Student: The target is a bacterial SycD/LcrH family type III secretion system chaperone: MESANLDLEENKEIASKFERALGMGATLAELHGITPDTLEGVYAYAYNFYEKGRLDEAELFFKFLCIYDFQNYNYLKGYAAVCQLKKDYQKAFDMYHICLMLSPDNDFSLVYYMGQCQMGLKNTKMATELFNTVVTYSQNEKIKEMATAYLELLTANTEEEVQTE

The starting minibinder is: DLKEEIIEIVALFNEGSEESLEKAIEIISEIIKNSNLSKKERKFYKALRLAFRFLAEDRDLFKKIIKKYR

Predicted complex (target, then binder):
């Protein structure tokens, strides 16, 4: 009985610590004593692997960051970018979508990358919807221009198909 | 009560087996589905659930990264 009560008290203390950190950017790194300096080091490796095109290694290092600093959506954005470069478009799309839901603002670069993933999946209907969303709502003229280029390509293909009927 | 669920989630995290992590994911999913969460709280639990899914996929990831980092 004392052993069971002791385990309960330890878990309550850990949970109370976790709960207190909810509004302060709690991480699983803190629960395991992984320091911010260690996370910075892992990020440097992840980015270096990404730049060098060592995508399997970049993926592992970004996944570590996403686990242990799970509220930092920029790590998830990096993970999704690696998946996209590996042409794992469904996984990349799913990760960008979660990243969008976690971001503090509507980051329409994520919607643009989701559109690119749908192009890779050959889902041109959804790609069109996503690029239209970027053009309609983004305040970033450069990404709107890039999305417009995709929409022009998609529209040209649709007009060609109708005319060959 | 979320305090009881959080206590259980932390215990399951510390156990670290595939079965424990999958159970934690189920609990987090029920919190997201059935609880009256603020926008900030919903983001927290969705992010936490993804972290647990990644951990369940590769339980040796910590060792792989720390070994290679050092």
């Amino acid at each position: 009985m004392e052993s069971a009560n002791l385990d309960l008290e330890e878990n309550k203390e850990i949970a109370s610590k976790f709960e207190r950190a909810l509004g302060m950017g709690a991480t699983l790194a803190e629960l395991h004593g992984i320091t911010p300096d260690t996370l910075e080091g892992v990020y440097a490796y992840a980015y270096n692997f990404y730049e060098k095109g060592r995508l399997d290694e970049a993926e592992l290092f970004f996944k570590f960051l996403c686990i242990y600093d799970f509220q930092n959506y920029n790590y998830l954005k990096g993970y999704a970018a690696v998946c996209q470069l590996k042409k794992d478009y469904q996984k990349a799309f799913d990760m960008y979508h979660i990243c969008l839901m976690l971001s503090p603002d509507n980051d329409f670069s994520l919607v643009y990358y989701m559109g690119q993933c749908q192009m890779g999946l050959k889902n041109t209907k959804m790609a069109t919807e996503l690029f239209n969303t970027v053009v309609t709502y983004s305040q970033n003229e450069k990404i709107k221009e890039m999305a417009t280029a995709y929409l022009e390509l998609l529209t040209a293909n649709t007009e060609e198909e109708v005319q060959t009927e | 009560d979320l305090k009881e669920e959080i206590i259980e989630i932390v215990a399951l995290f510390n156990e670290g087996s595939e079965e424990s992590l999958e159970k934690a994911i189920e609990i987090i999913s029920e919190i997201i589905k059935n609880s009256n969460l603020s926008k900030k709280e919903r983001k927290f639990y969705k992010a936490l659930r993804l972290a647990f899914r990644f951990l369940a996929e590769d339980r040796d990831l910590f060792k792989k990264i720390i070994k290679k980092y050092r």

Tutor: All structures and outcomes here are computed, and none has been tested experimentally.

Student: How does the binder mutation K40→N compare with the starting design?

Tutor: It probably matches it. Neither side chain at this helix 3 position keeps a steady contact with the target, so there is little to gain or lose. K40 stays.

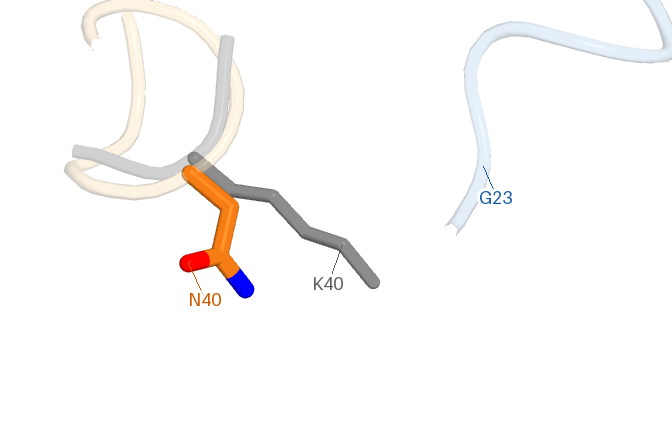
K40→N near target G23, with the old side chain gray, the new one orange and target residues blue. Each close-up shows one of several predicted models, with close polar atoms joined by dashes; a bond that most other predictions lack is treated as absent in the text.

Student: Is F44→T likely to make the binder stickier?

Tutor: Yes, likely stickier. In helix 3, F44 lies against target F18, L22, F70 and Q71. Threonine keeps L22 and hydrogen bonds to Q71, while binder I6 reaches target E19. A smaller side chain may let the helices settle more comfortably. This becomes the best design so far.

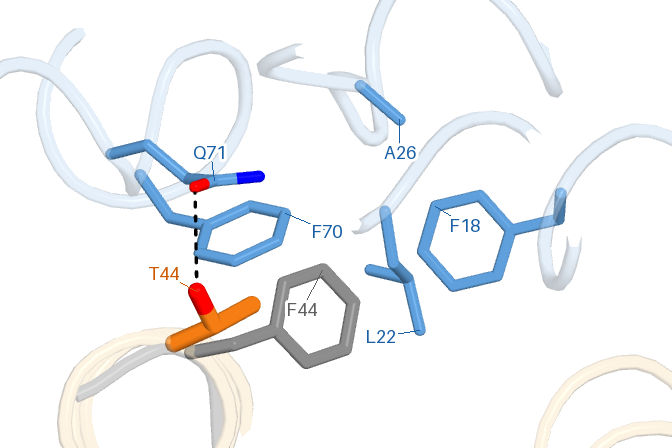
F44→T with target F18, L22, A26, F70 and Q71.

Student: Does adding I65→V gain or lose affinity?

Tutor: It is likely to gain. In helix 4, valine touches the same target residues as isoleucine: V42, L60, F61 and F64. Neighboring binder residues add contacts, so removing one carbon may seat the helix better. T44's hydrogen bond disappears, suggesting it is dispensable. V65 is carried forward with T44.

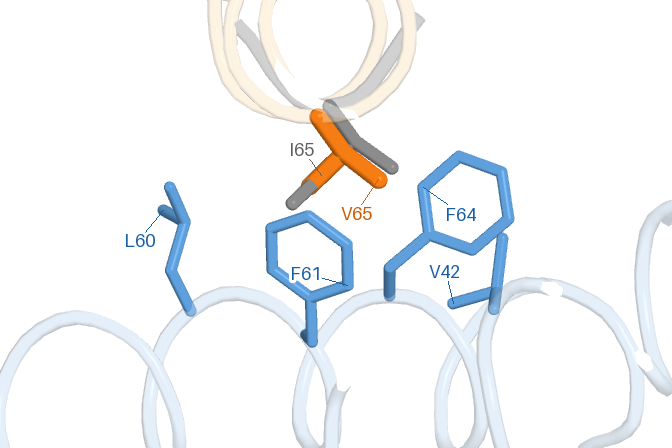
I65→V with target V42, L60, F61 and F64.

Student: Is F62→Q better, worse or equivalent?

Tutor: Equivalent, by prediction. Glutamine at this helix 4 position loses target H32 but still rests on I34, F64 and Y68, so an aromatic ring seems optional. F62 stays.

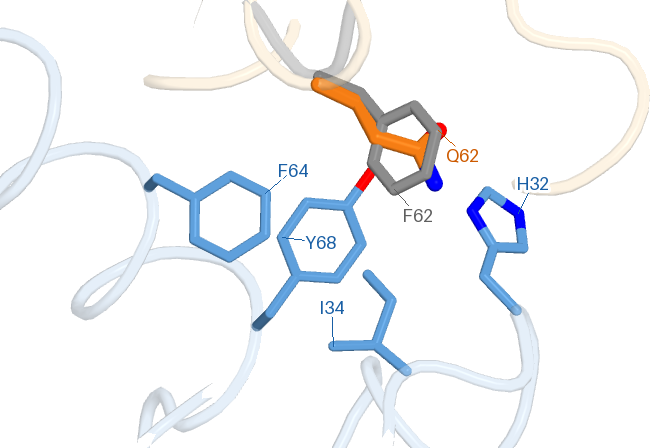
F62→Q with target H32, I34, F64 and Y68.

Student: How does F54→A compare with the best design so far?

Tutor: It probably falls far short. From helix 3, F54 reaches target K63, C66, I67 and Y79. Alanine retains only I67, presumably leaving a largely hydrophobic pocket empty. F54 is kept.

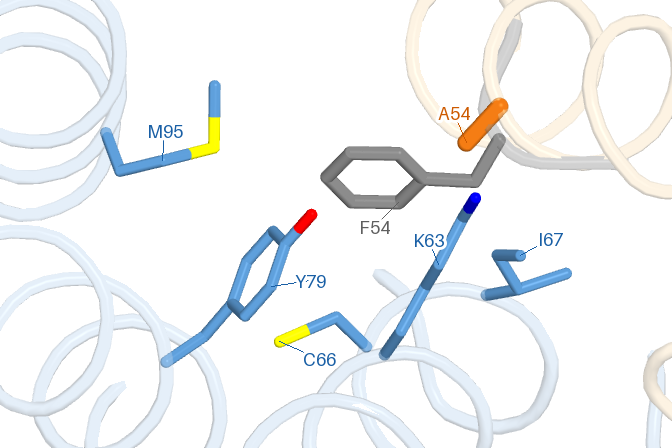
F54→A with target K63, C66, I67, Y79 and M95.

Student: Would F13→V make it stickier?

Tutor: No, likely less sticky. F13 extends from helix 1 onto target L28 and L31. Valine makes no lasting contact and seems too short to cover those leucines, so F13 remains.

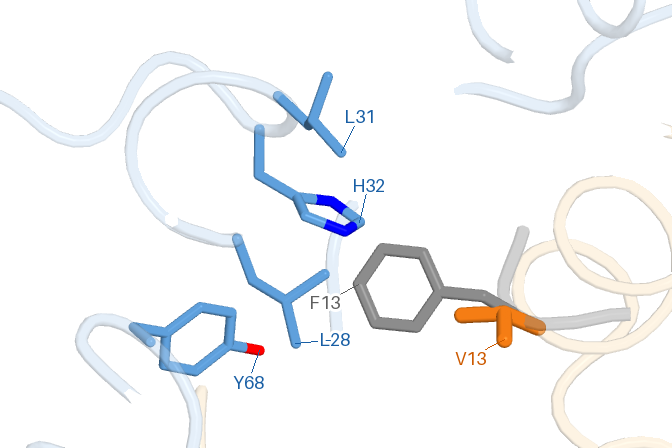
F13→V with target L28, L31, H32 and Y68.

Student: What does I6→V do to affinity?

Tutor: A gain is expected. In helix 1, I6 touches target E19, whereas valine touches both E19 and F18. The shorter side chain may fit more snugly against that target helix. V6 joins T44 and V65 in the best design so far.

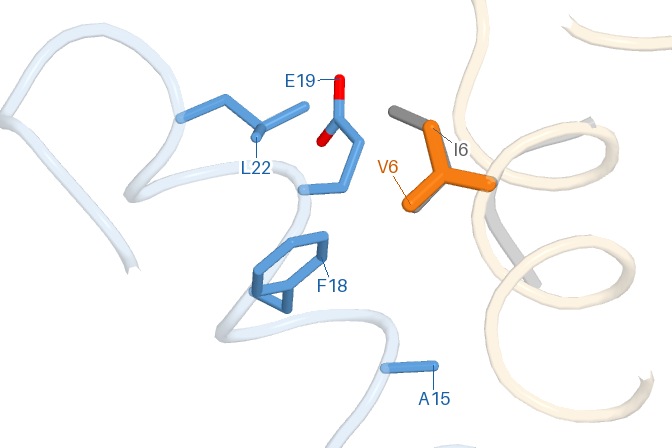
I6→V with target A15, F18, E19 and L22.

Student: Does L50→M give a better or worse binder?

Tutor: The prediction is an equivalent one. Methionine in helix 3 keeps leucine's contacts with target L76, M95 and I98 and adds C66 and F70. However, binder K43 and A47 lose target L102, among other shifts, which may offset the gain. L50 stays.

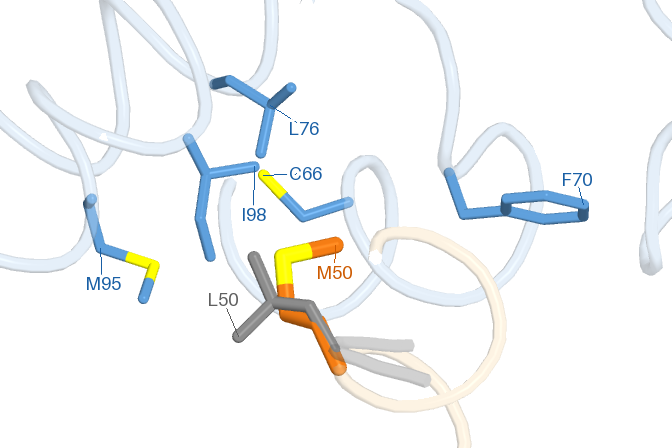
L50→M with target C66, F70, L76, M95 and I98.

Student: How does L48→I measure up?

Tutor: It probably underperforms by a wide margin. L48, in helix 3, sits against target L28 and F70. Isoleucine trades L28 for F18, and binder V6, V10 and A51 each lose a contact. The size is unchanged, so branching next to the backbone may be what disturbs the fit. L48 is retained.

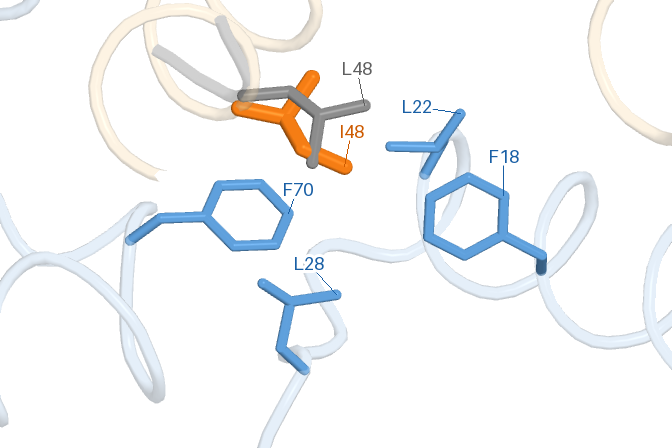
L48→I with target F18, L22, L28 and F70.

Student: Is the binder stickier with E57→D?

Tutor: No, likely unchanged. The shorter aspartate in helix 3 gives up glutamate's salt bridge to target K63, which suggests that this charge pair contributes little. E57 stays.

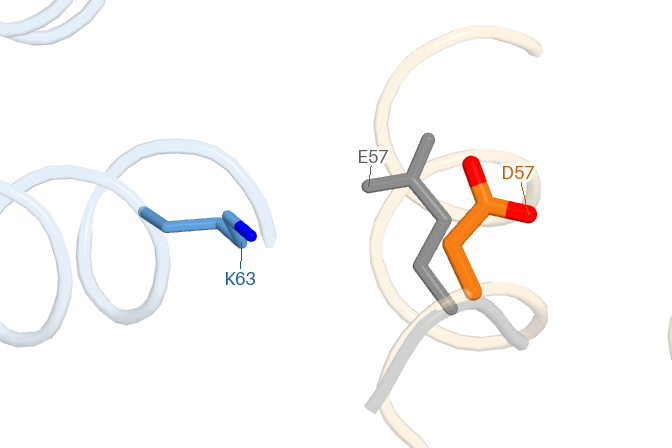
E57→D with target K63.

Student: Is A51→M likely to gain or lose affinity?

Tutor: Likely to lose a great deal. A51, in helix 3, nestles against target I67 and F70. Methionine adds C66, but binder K43 and A47 lose target L102, and T44 loses target L22. The extra bulk may wedge the helix out of place, so A51 is kept.

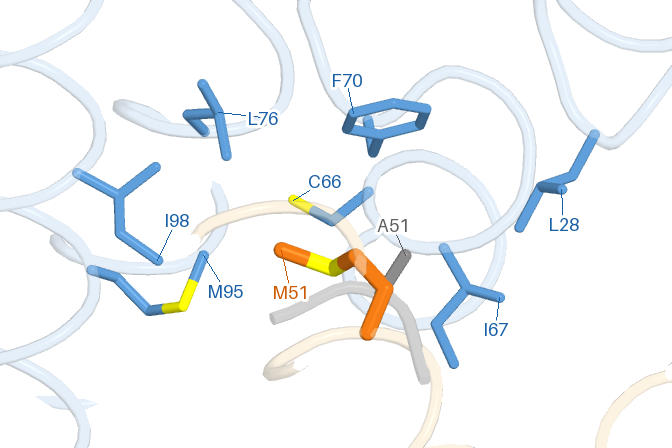
A51→M with target L28, C66, I67, F70, L76, M95 and I98.

Student: Where does K43→V fall: better, worse or equivalent?

Tutor: Probably equivalent. K43, in helix 3, hydrogen bonds to the backbone of target M101 and S103. Valine cannot, but like lysine it touches M101 and L102, and that nonpolar contact may be enough. K43 stays.

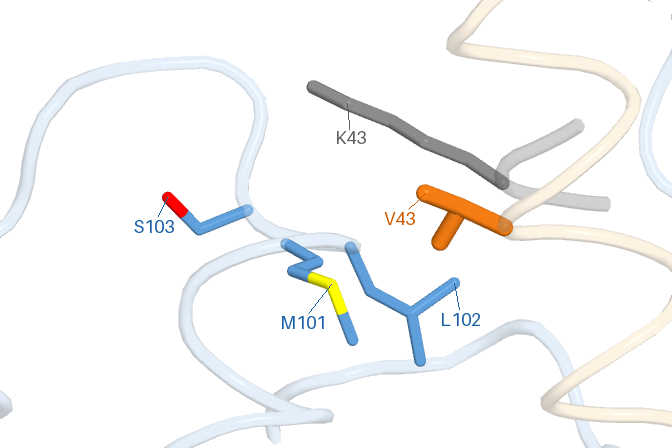
K43→V with target M101, L102 and S103.

Student: How does the binder's Y45→K compare with the best design so far?

Tutor: It probably does far worse. The tyrosine in helix 3 leans on target L22. With lysine, no reliable bound arrangement emerges, so its contacts are unknown. One lost contact hardly explains this, though the ring might also support the binder's own fold. Y45 remains.

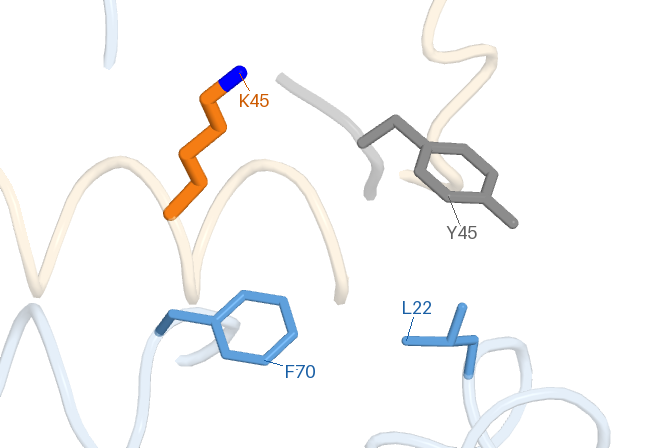
Y45→K laid onto the earlier design's pose, with target L22 and F70.

Student: Would I66→F add stickiness?

Tutor: Likely no change. I66, in helix 4, only grazes target F64, and phenylalanine finds no consistent partner. The position seems peripheral, and I66 stays.

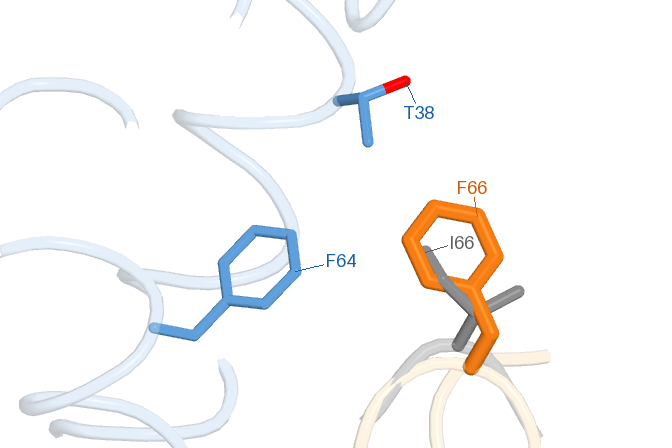
I66→F with target T38 and F64.

Student: Does F54→K raise or lower affinity?

Tutor: It is expected to lower it sharply. Here the helix 3 ring contacts target K63, C66, I67, L76, Y79 and M95, while lysine keeps only I67 and M95. Like alanine, it apparently fails to fill the pocket, and it also brings a positive charge near target K63. F54 is kept.

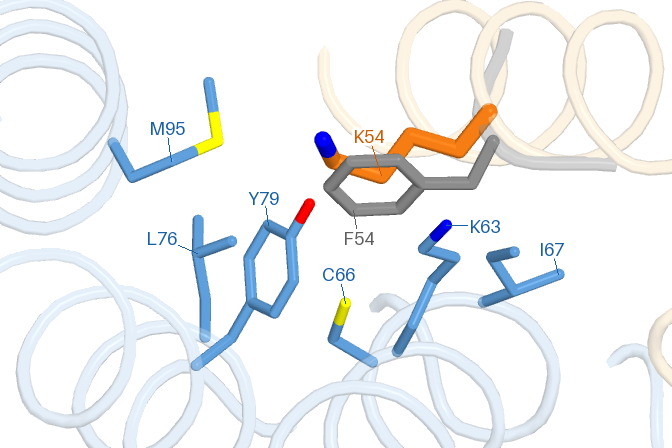
F54→K with target K63, C66, I67, L76, Y79 and M95.

Student: Is V65→L a better, worse or equivalent binder?

Tutor: A far worse one, as modelled. Leucine keeps target L60, F61 and F64 but loses V42, and binder L61 comes away from target K63, F64 and I67. Since valine also beats isoleucine, this site seems to suit a compact side chain branched near the backbone, and leucine may displace helix 4. V65 stays.

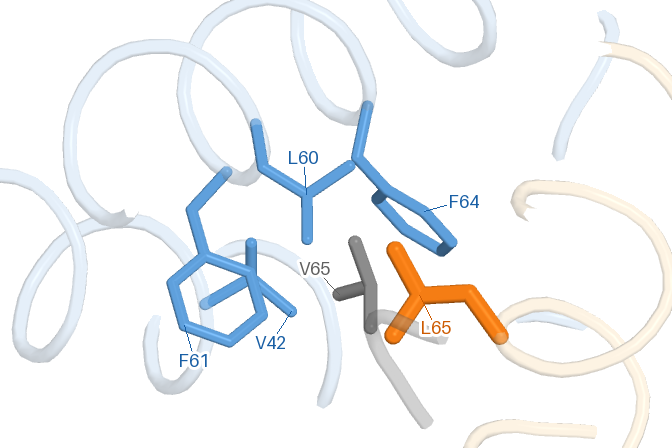
V65→L with target V42, L60, F61 and F64.

Student: Which design is best overall?

Tutor: The one carrying I6→V/F44→T/I65→V, predicted to bind far better than the start, with a confidently modelled interface: DLKEEVIEIVALFNEGSEESLEKAIEIISEIIKNSNLSKKERKTYKALRLAFRFLAEDRDLFKKVIKKYR

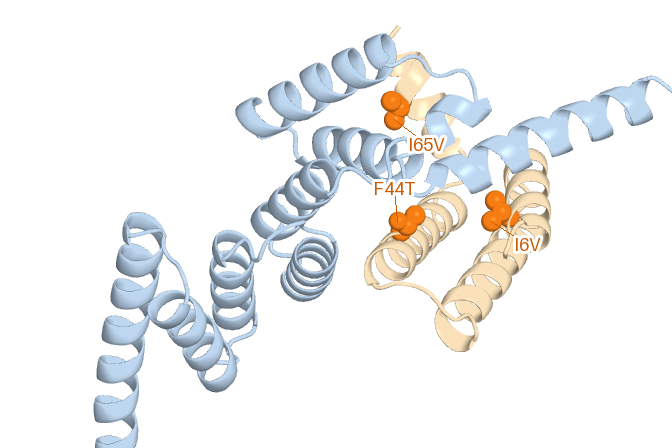
The final complex, with the target pale blue, the binder pale orange and the side chains that differ from the start as orange spheres.

Student: What does this target want from a binder?

Tutor: The predictions favor a closely fitted, mostly hydrophobic surface. Keep the binder's aromatic residues F54, in the pocket around target C66, I67 and Y79; F13, over target L28 and L31; and Y45, beside target L22. Against target F70, they favor leucine at binder position 48 and a small alanine at 51.

They also prefer modest side chains at three binder positions: valine at 6 by target F18, threonine at 44 by target L22, and valine at 65 among target V42, L60, F61 and F64. Binder positions 40, 43, 50, 57, 62 and 66 each tolerate the one replacement tried, and the polar bonds from 43 and 57 appear optional.

Avoid shrinking F13 or F54, putting lysine at 45 or 54, crowding 51, or assuming that leucine and isoleucine are interchangeable. Here, shape appears to matter more than added contacts.